Engineer: The target is Mini-ribonuclease 3 from Clostridiaceae: MEFNLLKSSFTKQEAKNLNPLVLAFVGDAIYEVFIRTYIVNENRNMHVHKLHIEVVSFVKAHAQSEFIKELLKDLNEEELSIYKRGRNSKSGTVPKNADLCEYRSATGFEALFGYLYLTEQNDRINYFINRIIKIKIGE

The starting binder is an antibody Fv: VH: QVQLQESGPGLVEPSGTLSLTCAVSGGSMDYDYFWTWVRQTPGTGLEWIGEISEDENTYYNPSLKSRVTISVDKSKNQFSLKLSSVIAADTAAYYCARFNLITEGLDYWGQGTLVTVSS VL: DIQMTQSPSSLSASVGDRVSITCRASQNIRKRLNWYQQKPGKAPKLLINAATNLQSGVPSRVSGSGSGTDFTLTISSLQSEDFATYYCQQYYRLTWTFGQGTKVEIK

Modelled complex:
Amino acid sequence: MEFNLLKSSFTKQEAKNLNPLVLAFVGDAIYEVFIRTYIVNENRNMHVHKLHIEVVSFVKAHAQSEFIKELLKDLNEEELSIYKRGRNSKSGTVPKNADLCEYRSATGFEALFGYLYLTEQNDRINYFINRIIKIKIGE
Amino acid sequence: QVQLQESGPGLVEPSGTLSLTCAVSGGSMDYDYFWTWVRQTPGTGLEWIGEISEDENTYYNPSLKSRVTISVDKSKNQFSLKLSSVIAADTAAYYCARFNLITEGLDYWGQGTLVTVSS
Amino acid sequence: DIQMTQSPSSLSASVGDRVSITCRASQNIRKRLNWYQQKPGKAPKLLINAATNLQSGVPSRVSGSGSGTDFTLTISSLQSEDFATYYCQQYYRLTWTFGQGTKVEIK
């Protein structure tokens, strides 16, 4: 009963020493949790099939790639370094049907969110999620 | 301004190892770039060999992957190509180049060096 | 691998002519296409990235268009320095692949 999944205690230095793909591994899940929570809250009576469609429009590699293009100017030096390390990281196999530039950018995007989550930078996460929502609405 | 220059032996014996170094000047290696090798022949045209990031993420052309090694020495501002077990078909002009991840292109190239595989 | 097919393989033109070079990808590559110019004995030079983005220092008479599978490089008024070989290159998916080139020769 002492397990606390949501409690993270990584220092910034400890998180920076993680492999960027490990950061992206965490960020993939956590970003989706934030988006799912937002979508459910905005659509309290929507059927789960339609909720899945709405979530995919935020979390697919193309969407993440487009969001990060708009967010780059808002990244501080540390956040930018994490993003670029994730983008450059060699994953196992790039999907055969994926645009490589988008895949790399999405990996960096997820590494950024993983980093912010593990270091408990919730104000930065909230800032970026709100920017992403505004970008998506302005579509 | 950024300059790239290839160096290495111009003649390699069959079954030997082709070994080239690219010296980078006028700029530093950082994570905005992938450091790239391309070769050119009249028969095969331009062929991408592979690339490496400054933190050693490598990608290789699958047709060459078993014989190719690309490495980087950030302290010397250099990256290198080794191609083992060479054959006559490996005779080509070899270029080093920089892939710019921001502008999405091979924006700086070396002058190229001809490597001949012959006994 | 994504095959890149250029046409024509060569063309002859005079100074002042409008020339167009086409490049066709074997699959949809969106706009992940670059154009390079190569003069004899020299390395290729990047002219255009992302199908349409002109590189710094490239004259405005050079332009690129297209997306998906069909792409065009156009030189609106050919100058003496434009006689060279032109290559397209996709960066949609590794392995990077190039077209076989189009040689633009003086008539």

How does it sit on the target?

Analyst: The structures here are modelled, and every binding effect is a prediction rather than a measurement. H: and L: mark the binder's heavy and light chains, target residues have no prefix, and numbering is sequential along each chain.

The heavy chain covers a basic stretch from Lys84 to Lys90. H:Tyr31 and H:Asp32 meet Lys84 and Arg87, H:Phe34 rests against Asn88 and Arg104, and H:Asn57 and H:Tyr59 hydrogen-bond to the target backbone. H:Glu51 forms a salt bridge with Arg104. The light chain covers Lys96 to Glu102, with L:Arg30 and L:Arg32 both pairing with Asp99.

Engineer: So if I introduce H:Tyr31→Glu and H:Ile102→Thr, does binding go down?

Analyst: No, predicted binding holds steady. H:Glu31 keeps the tyrosine's Lys84 packing and backbone hydrogen bonds to Arg87 and Asn88, and adds a hydrogen bond to Ser81. H:Asp32 loses its Arg87 salt bridge, perhaps offsetting that gain. H:Ile102 only grazes Arg87, and threonine there makes no lasting contact. The starting design remains the parent, on which the next step builds.

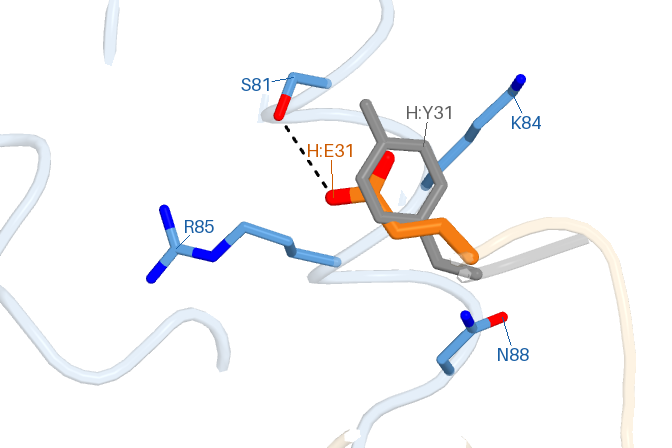
H:Tyr31→Glu is shown with the old side chain gray, the new one orange, and target Ser81, Lys84, Arg85 and Asn88 blue. In every panel, a dashed line is a polar contact in that particular model; the text goes by what most predictions agree on, which may be fewer bonds.

Engineer: Does H:Asn57→Pro with H:Tyr59→Val sacrifice binding strength?

Analyst: Yes, a great deal of predicted strength is sacrificed. The original residues hydrogen-bond to the backbone of Asn88, Ser89 and Lys90, which neither new side chain can do. That may explain it, but the variant cannot be placed reliably, so its contacts are unknown.

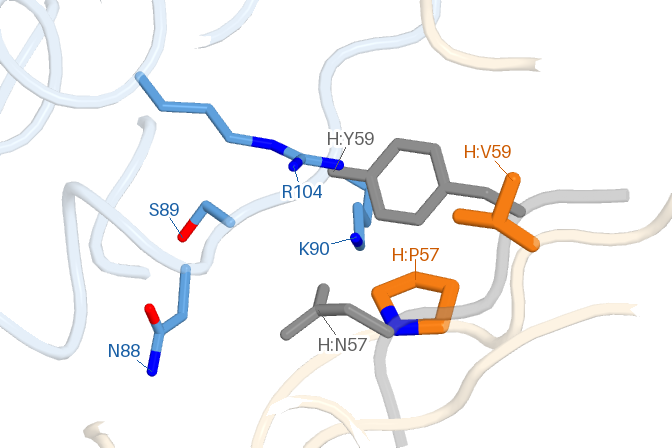
H:Asn57→Pro and H:Tyr59→Val appear beside target Asn88, Ser89, Lys90 and Arg104.

Engineer: Will H:Asn57→Tyr and H:Tyr59→Thr let the binder engage more strongly?

Analyst: No, far less strongly in the prediction, again without a dependable pose. Both replacements can hydrogen-bond, so polarity alone seems insufficient. Reaching this backbone probably takes a particular length and shape.

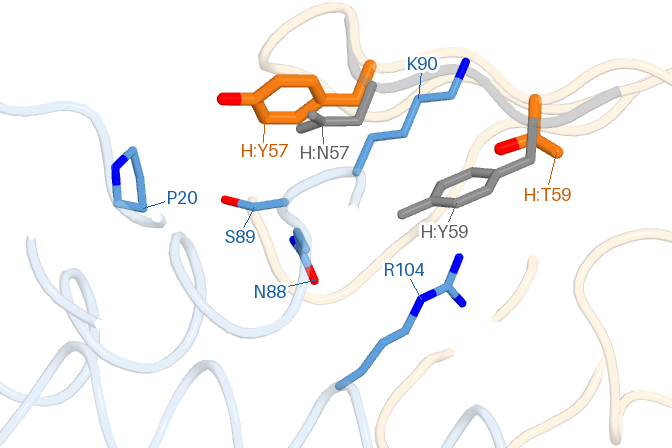
H:Asn57→Tyr and H:Tyr59→Thr appear with target Pro20, Asn88, Ser89, Lys90 and Arg104.

Engineer: Should H:Tyr31→Leu with H:Leu101→Trp be considered a downgrade from the parent?

Analyst: No, a predicted upgrade, and both carry forward. H:Leu31 keeps the tyrosine's contacts and also lies against Arg85. Where H:Leu101 meets only Arg87, tryptophan also reaches Cys101 and Arg104 and hydrogen-bonds to Asn88. Its broad ring and NH group plausibly suit arginines and an amide, though either substitution could supply the gain. Elsewhere, H:Tyr59 adds Arg104 packing and bonds to the Asn88 and Lys90 backbone, while H:Asp32 loses its Arg87 bridge.

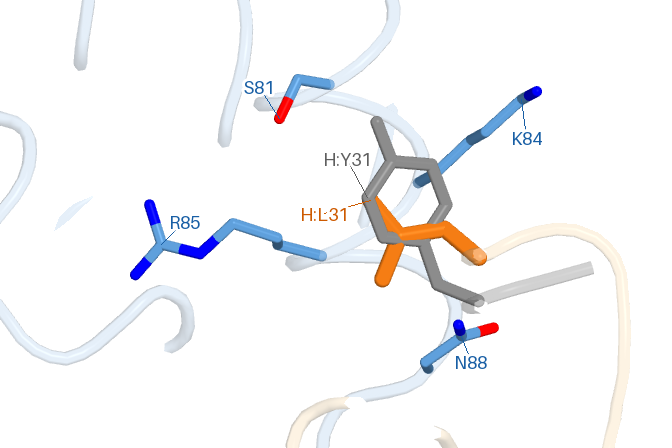
H:Tyr31→Leu is drawn with target Ser81, Lys84, Arg85 and Asn88.

Engineer: Relative to the parent, would H:Phe34→Asn and H:Tyr59→Gly be expected to raise or lower binding?

Analyst: Lower it, most likely, and by a lot. H:Asn34 only brushes Asn88, which the phenylalanine packs against. H:Gly59 gives up the tyrosine's hydrogen bonds and its packing against Lys90 and Arg104, leaving a faint touch on Lys90. H:Glu51 gains Lys90 packing, but H:Asn57, H:Trp101 and L:Arg93 lose contacts. Removing both rings probably hollows out the interface.

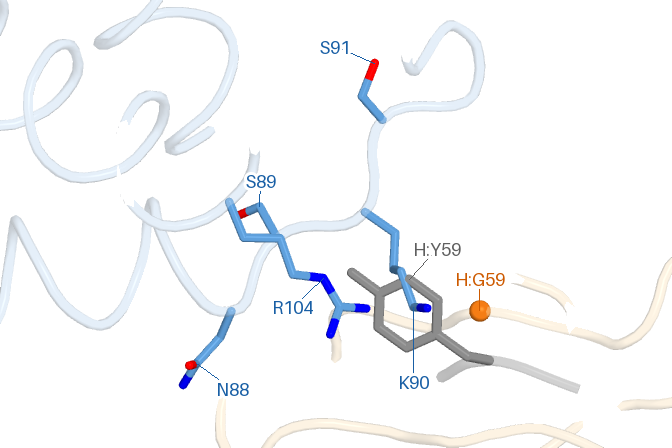
H:Tyr59→Gly is drawn with target Asn88, Ser89, Lys90, Ser91 and Arg104.

Engineer: If I introduce H:Leu31→Phe and H:Thr58→Val, does binding go down?

Analyst: Yes, predicted binding drops. H:Phe31 has the same partners as leucine, and H:Val58 makes a backbone hydrogen bond to Lys90, which threonine only skims in this parent. The contacts do not explain the loss.

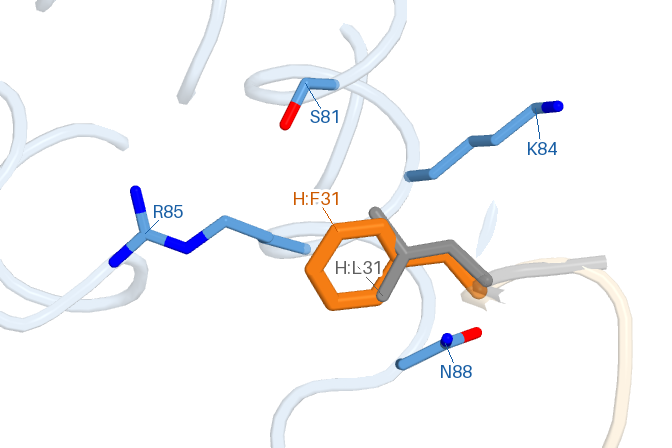
H:Leu31→Phe appears beside target Ser81, Lys84, Arg85 and Asn88.

Engineer: Does H:Leu31→Phe with L:Leu94→Arg sacrifice strength?

Analyst: Yes, computed strength falls sharply, and no trustworthy pose emerges. In the parent, L:Leu94 and L:Trp96 make hydrophobic contact with Leu100. A charge probably fits poorly there, although H:Phe31 may share the blame.

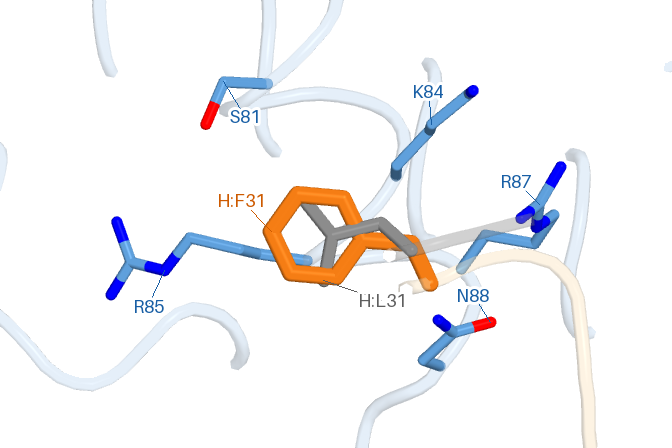
H:Leu31→Phe is shown with target Ser81, Lys84, Arg85, Arg87 and Asn88.

Engineer: Will L:Arg30→Asn and L:Arg93→Gln let the binder engage more strongly?

Analyst: Yes, more strongly as modelled, and this becomes the parent. L:Asn30 gives up salt bridges to Asp99 and Glu102 and hardly reaches Asp99, so those bridges appear dispensable. L:Arg93 lies against Lys96 and bonds to the Pro95 and Lys96 backbone, whereas glutamine bonds to the backbone of Lys96 and Ala98. A neutral amide may suit this loop, and shedding positive charge may help against a largely basic site. Neither substitution is tested alone.

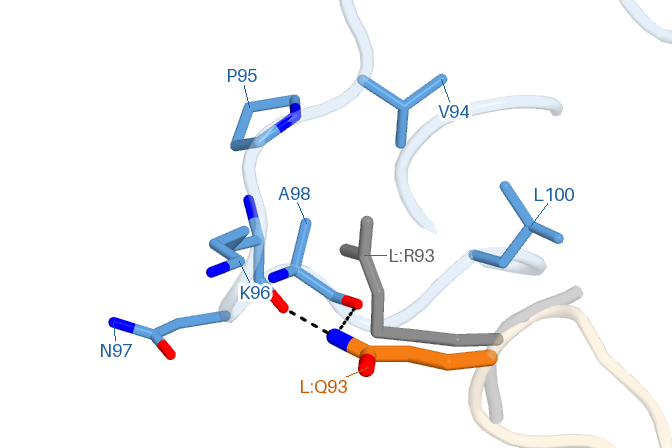
L:Arg93→Gln is drawn with target Pro95, Lys96, Asn97 and Ala98.

Engineer: Is H:Phe34→Gly with L:Arg32→Val a downgrade from the parent?

Analyst: Yes, a large predicted downgrade, with the binder's placement uncertain. In the parent, L:Arg32 lies against Asp99 and Cys101 and pairs with the Asp99 charge. Valine lacks that reach and charge, while glycine removes the ring beside Asn88. Either loss could be responsible.

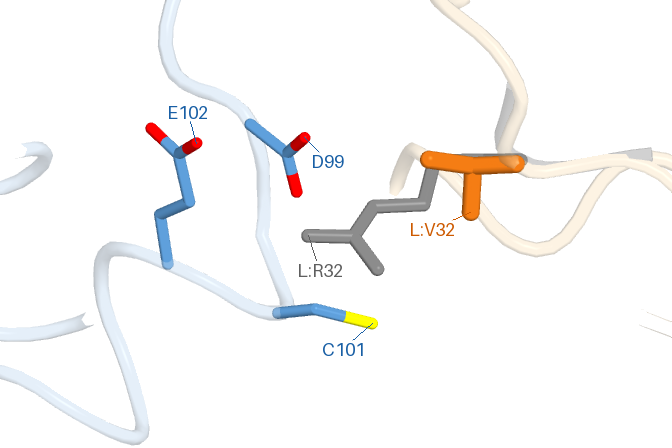
L:Arg32→Val is overlaid on the parent's pose, with target Asp99, Cys101 and Glu102.

Engineer: Would H:Asp32→Tyr and H:Glu51→Pro be expected to raise or lower binding?

Analyst: Lower it, most likely, and severely. They remove the acids that pair with Lys84 and Arg104, and proline may also distort the binder's backbone. With no reliable pose for the variant, both explanations are inferences.

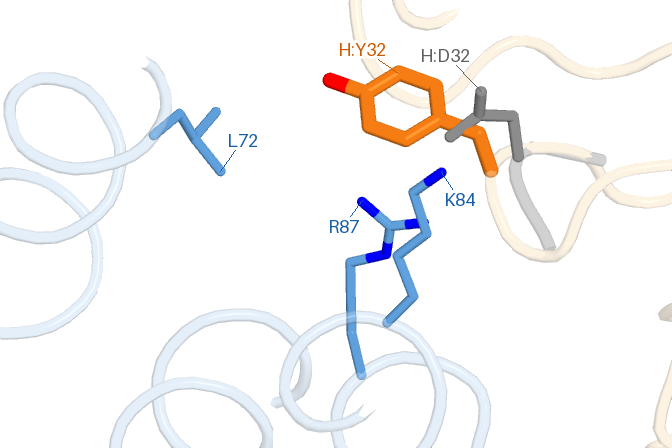
H:Asp32→Tyr appears with target Leu72, Lys84 and Arg87.

Engineer: So if I introduce H:Thr58→Ser and L:Arg32→Ser, does binding go down?

Analyst: Yes, it is predicted to drop steeply. H:Ser58 keeps the backbone bond to Lys90 that threonine makes in this parent. L:Ser32 hydrogen-bonds to Asp99 but loses the salt bridge and the packing against Asp99 and Cys101, while L:Gln93 gains Lys96 packing. This points toward the missing arginine, for which a small polar residue seems a poor substitute.

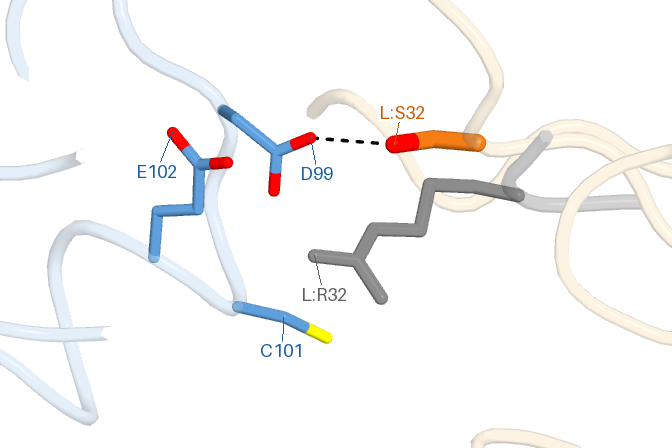
L:Arg32→Ser is shown beside target Asp99, Cys101 and Glu102.

Engineer: Does H:Phe34→Gln with L:Arg32→Leu sacrifice strength?

Analyst: Yes, much of the predicted strength is lost, and the variant has no convincing placement. Leucine offers bulk but cannot pair with Asp99, and glutamine offers Asn88 no aromatic face. Retaining some size at these positions is apparently not enough.

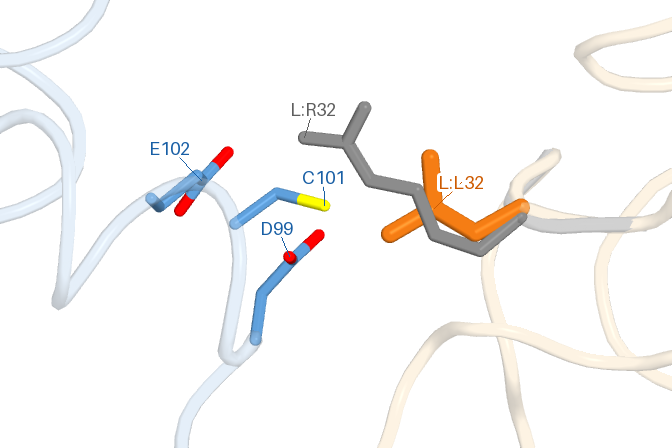
L:Arg32→Leu is overlaid on the parent's pose, with target Asp99, Cys101 and Glu102.

Engineer: Will H:Asp55→Glu and H:Tyr59→Trp let the binder engage more strongly?

Analyst: Yes, more strongly by prediction, and both carry forward. H:Asp55 scarcely reaches Arg85 and Asn88, while glutamate, one methylene longer, lies against Arg85 and forms a salt bridge with it. H:Trp59 loses the tyrosine's bonds to the Asn88 and Ser89 backbone but packs against Ser89 as well as Lys90 and Arg104. H:Leu31 gains Ser81 contact, and H:Asn57 loses its Asn88 packing and Lys90 bond. The new bridge, the broader ring or both may outweigh those losses.

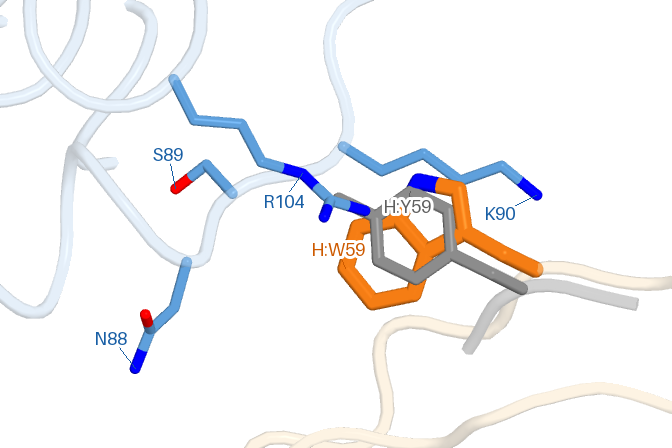
H:Tyr59→Trp is drawn with target Asn88, Ser89, Lys90 and Arg104.

Engineer: Should H:Thr58→Ala with H:Glu104→Leu be considered a downgrade?

Analyst: No, essentially a lateral move in predicted binding, so the parent stays. H:Ala58 keeps the Lys90 bond, which uses the binder's backbone and needs no hydroxyl. Neither H:Glu104 nor its replacement makes sustained contact with the target.

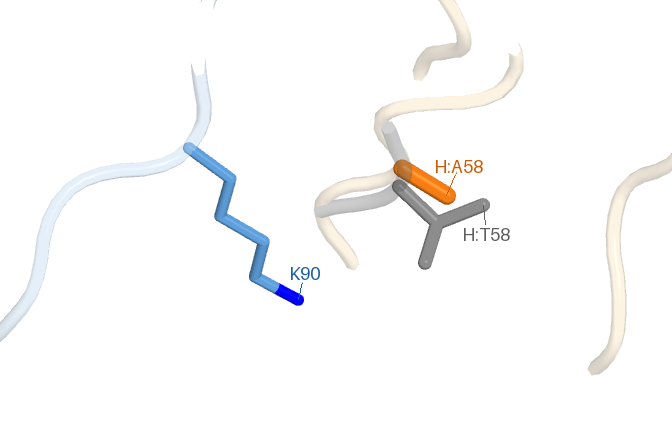
H:Thr58→Ala appears beside target Lys90.

Engineer: Which design comes out best overall?

Analyst: The one carrying H:Tyr31→Leu, H:Asp55→Glu, H:Tyr59→Trp, H:Leu101→Trp, L:Arg30→Asn and L:Arg93→Gln. It is predicted to bind far better than the start, with a confidently modelled interface.

Its sequence is: VH: QVQLQESGPGLVEPSGTLSLTCAVSGGSMDLDYFWTWVRQTPGTGLEWIGEISEEENTWYNPSLKSRVTISVDKSKNQFSLKLSSVIAADTAAYYCARFNWITEGLDYWGQGTLVTVSS VL: DIQMTQSPSSLSASVGDRVSITCRASQNINKRLNWYQQKPGKAPKLLINAATNLQSGVPSRVSGSGSGTDFTLTISSLQSEDFATYYCQQYYQLTWTFGQGTKVEIK

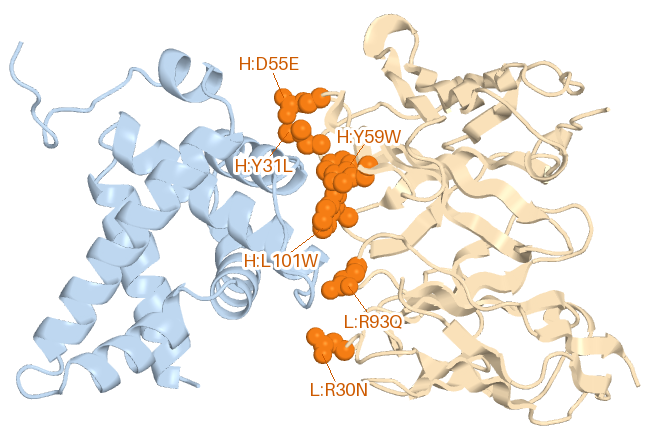
The whole final complex shows the target pale blue, the binder pale orange, and side chains differing from the start as orange spheres.

Engineer: What does this target want from a binder?

Analyst: The predictions favor acids that reach its basic residues: H:Asp32 for Lys84, H:Glu55 for Arg85 and H:Glu51 for Arg104. They favor aromatic packing around Arg87 to Lys90 and Arg104, from H:Phe34, H:Trp59 and H:Trp101, with H:Leu31 against the helix and H:Asn57 bonding to the target backbone. On the light chain, they favor L:Arg32 at Asp99, hydrophobic L:Leu94 and L:Trp96 at Leu100, and the neutral amides L:Asn30 and L:Gln93. H:Thr58 bonds through its backbone and appears to tolerate alanine.

They disfavor designs that replace H:Phe34, H:Asn57 or L:Arg32, put a small residue in place of H:Trp59, remove H:Asp32 and H:Glu51 together, or introduce H:Phe31 or L:Arg94. Because the substitutions come in pairs, each single-position preference remains an inference.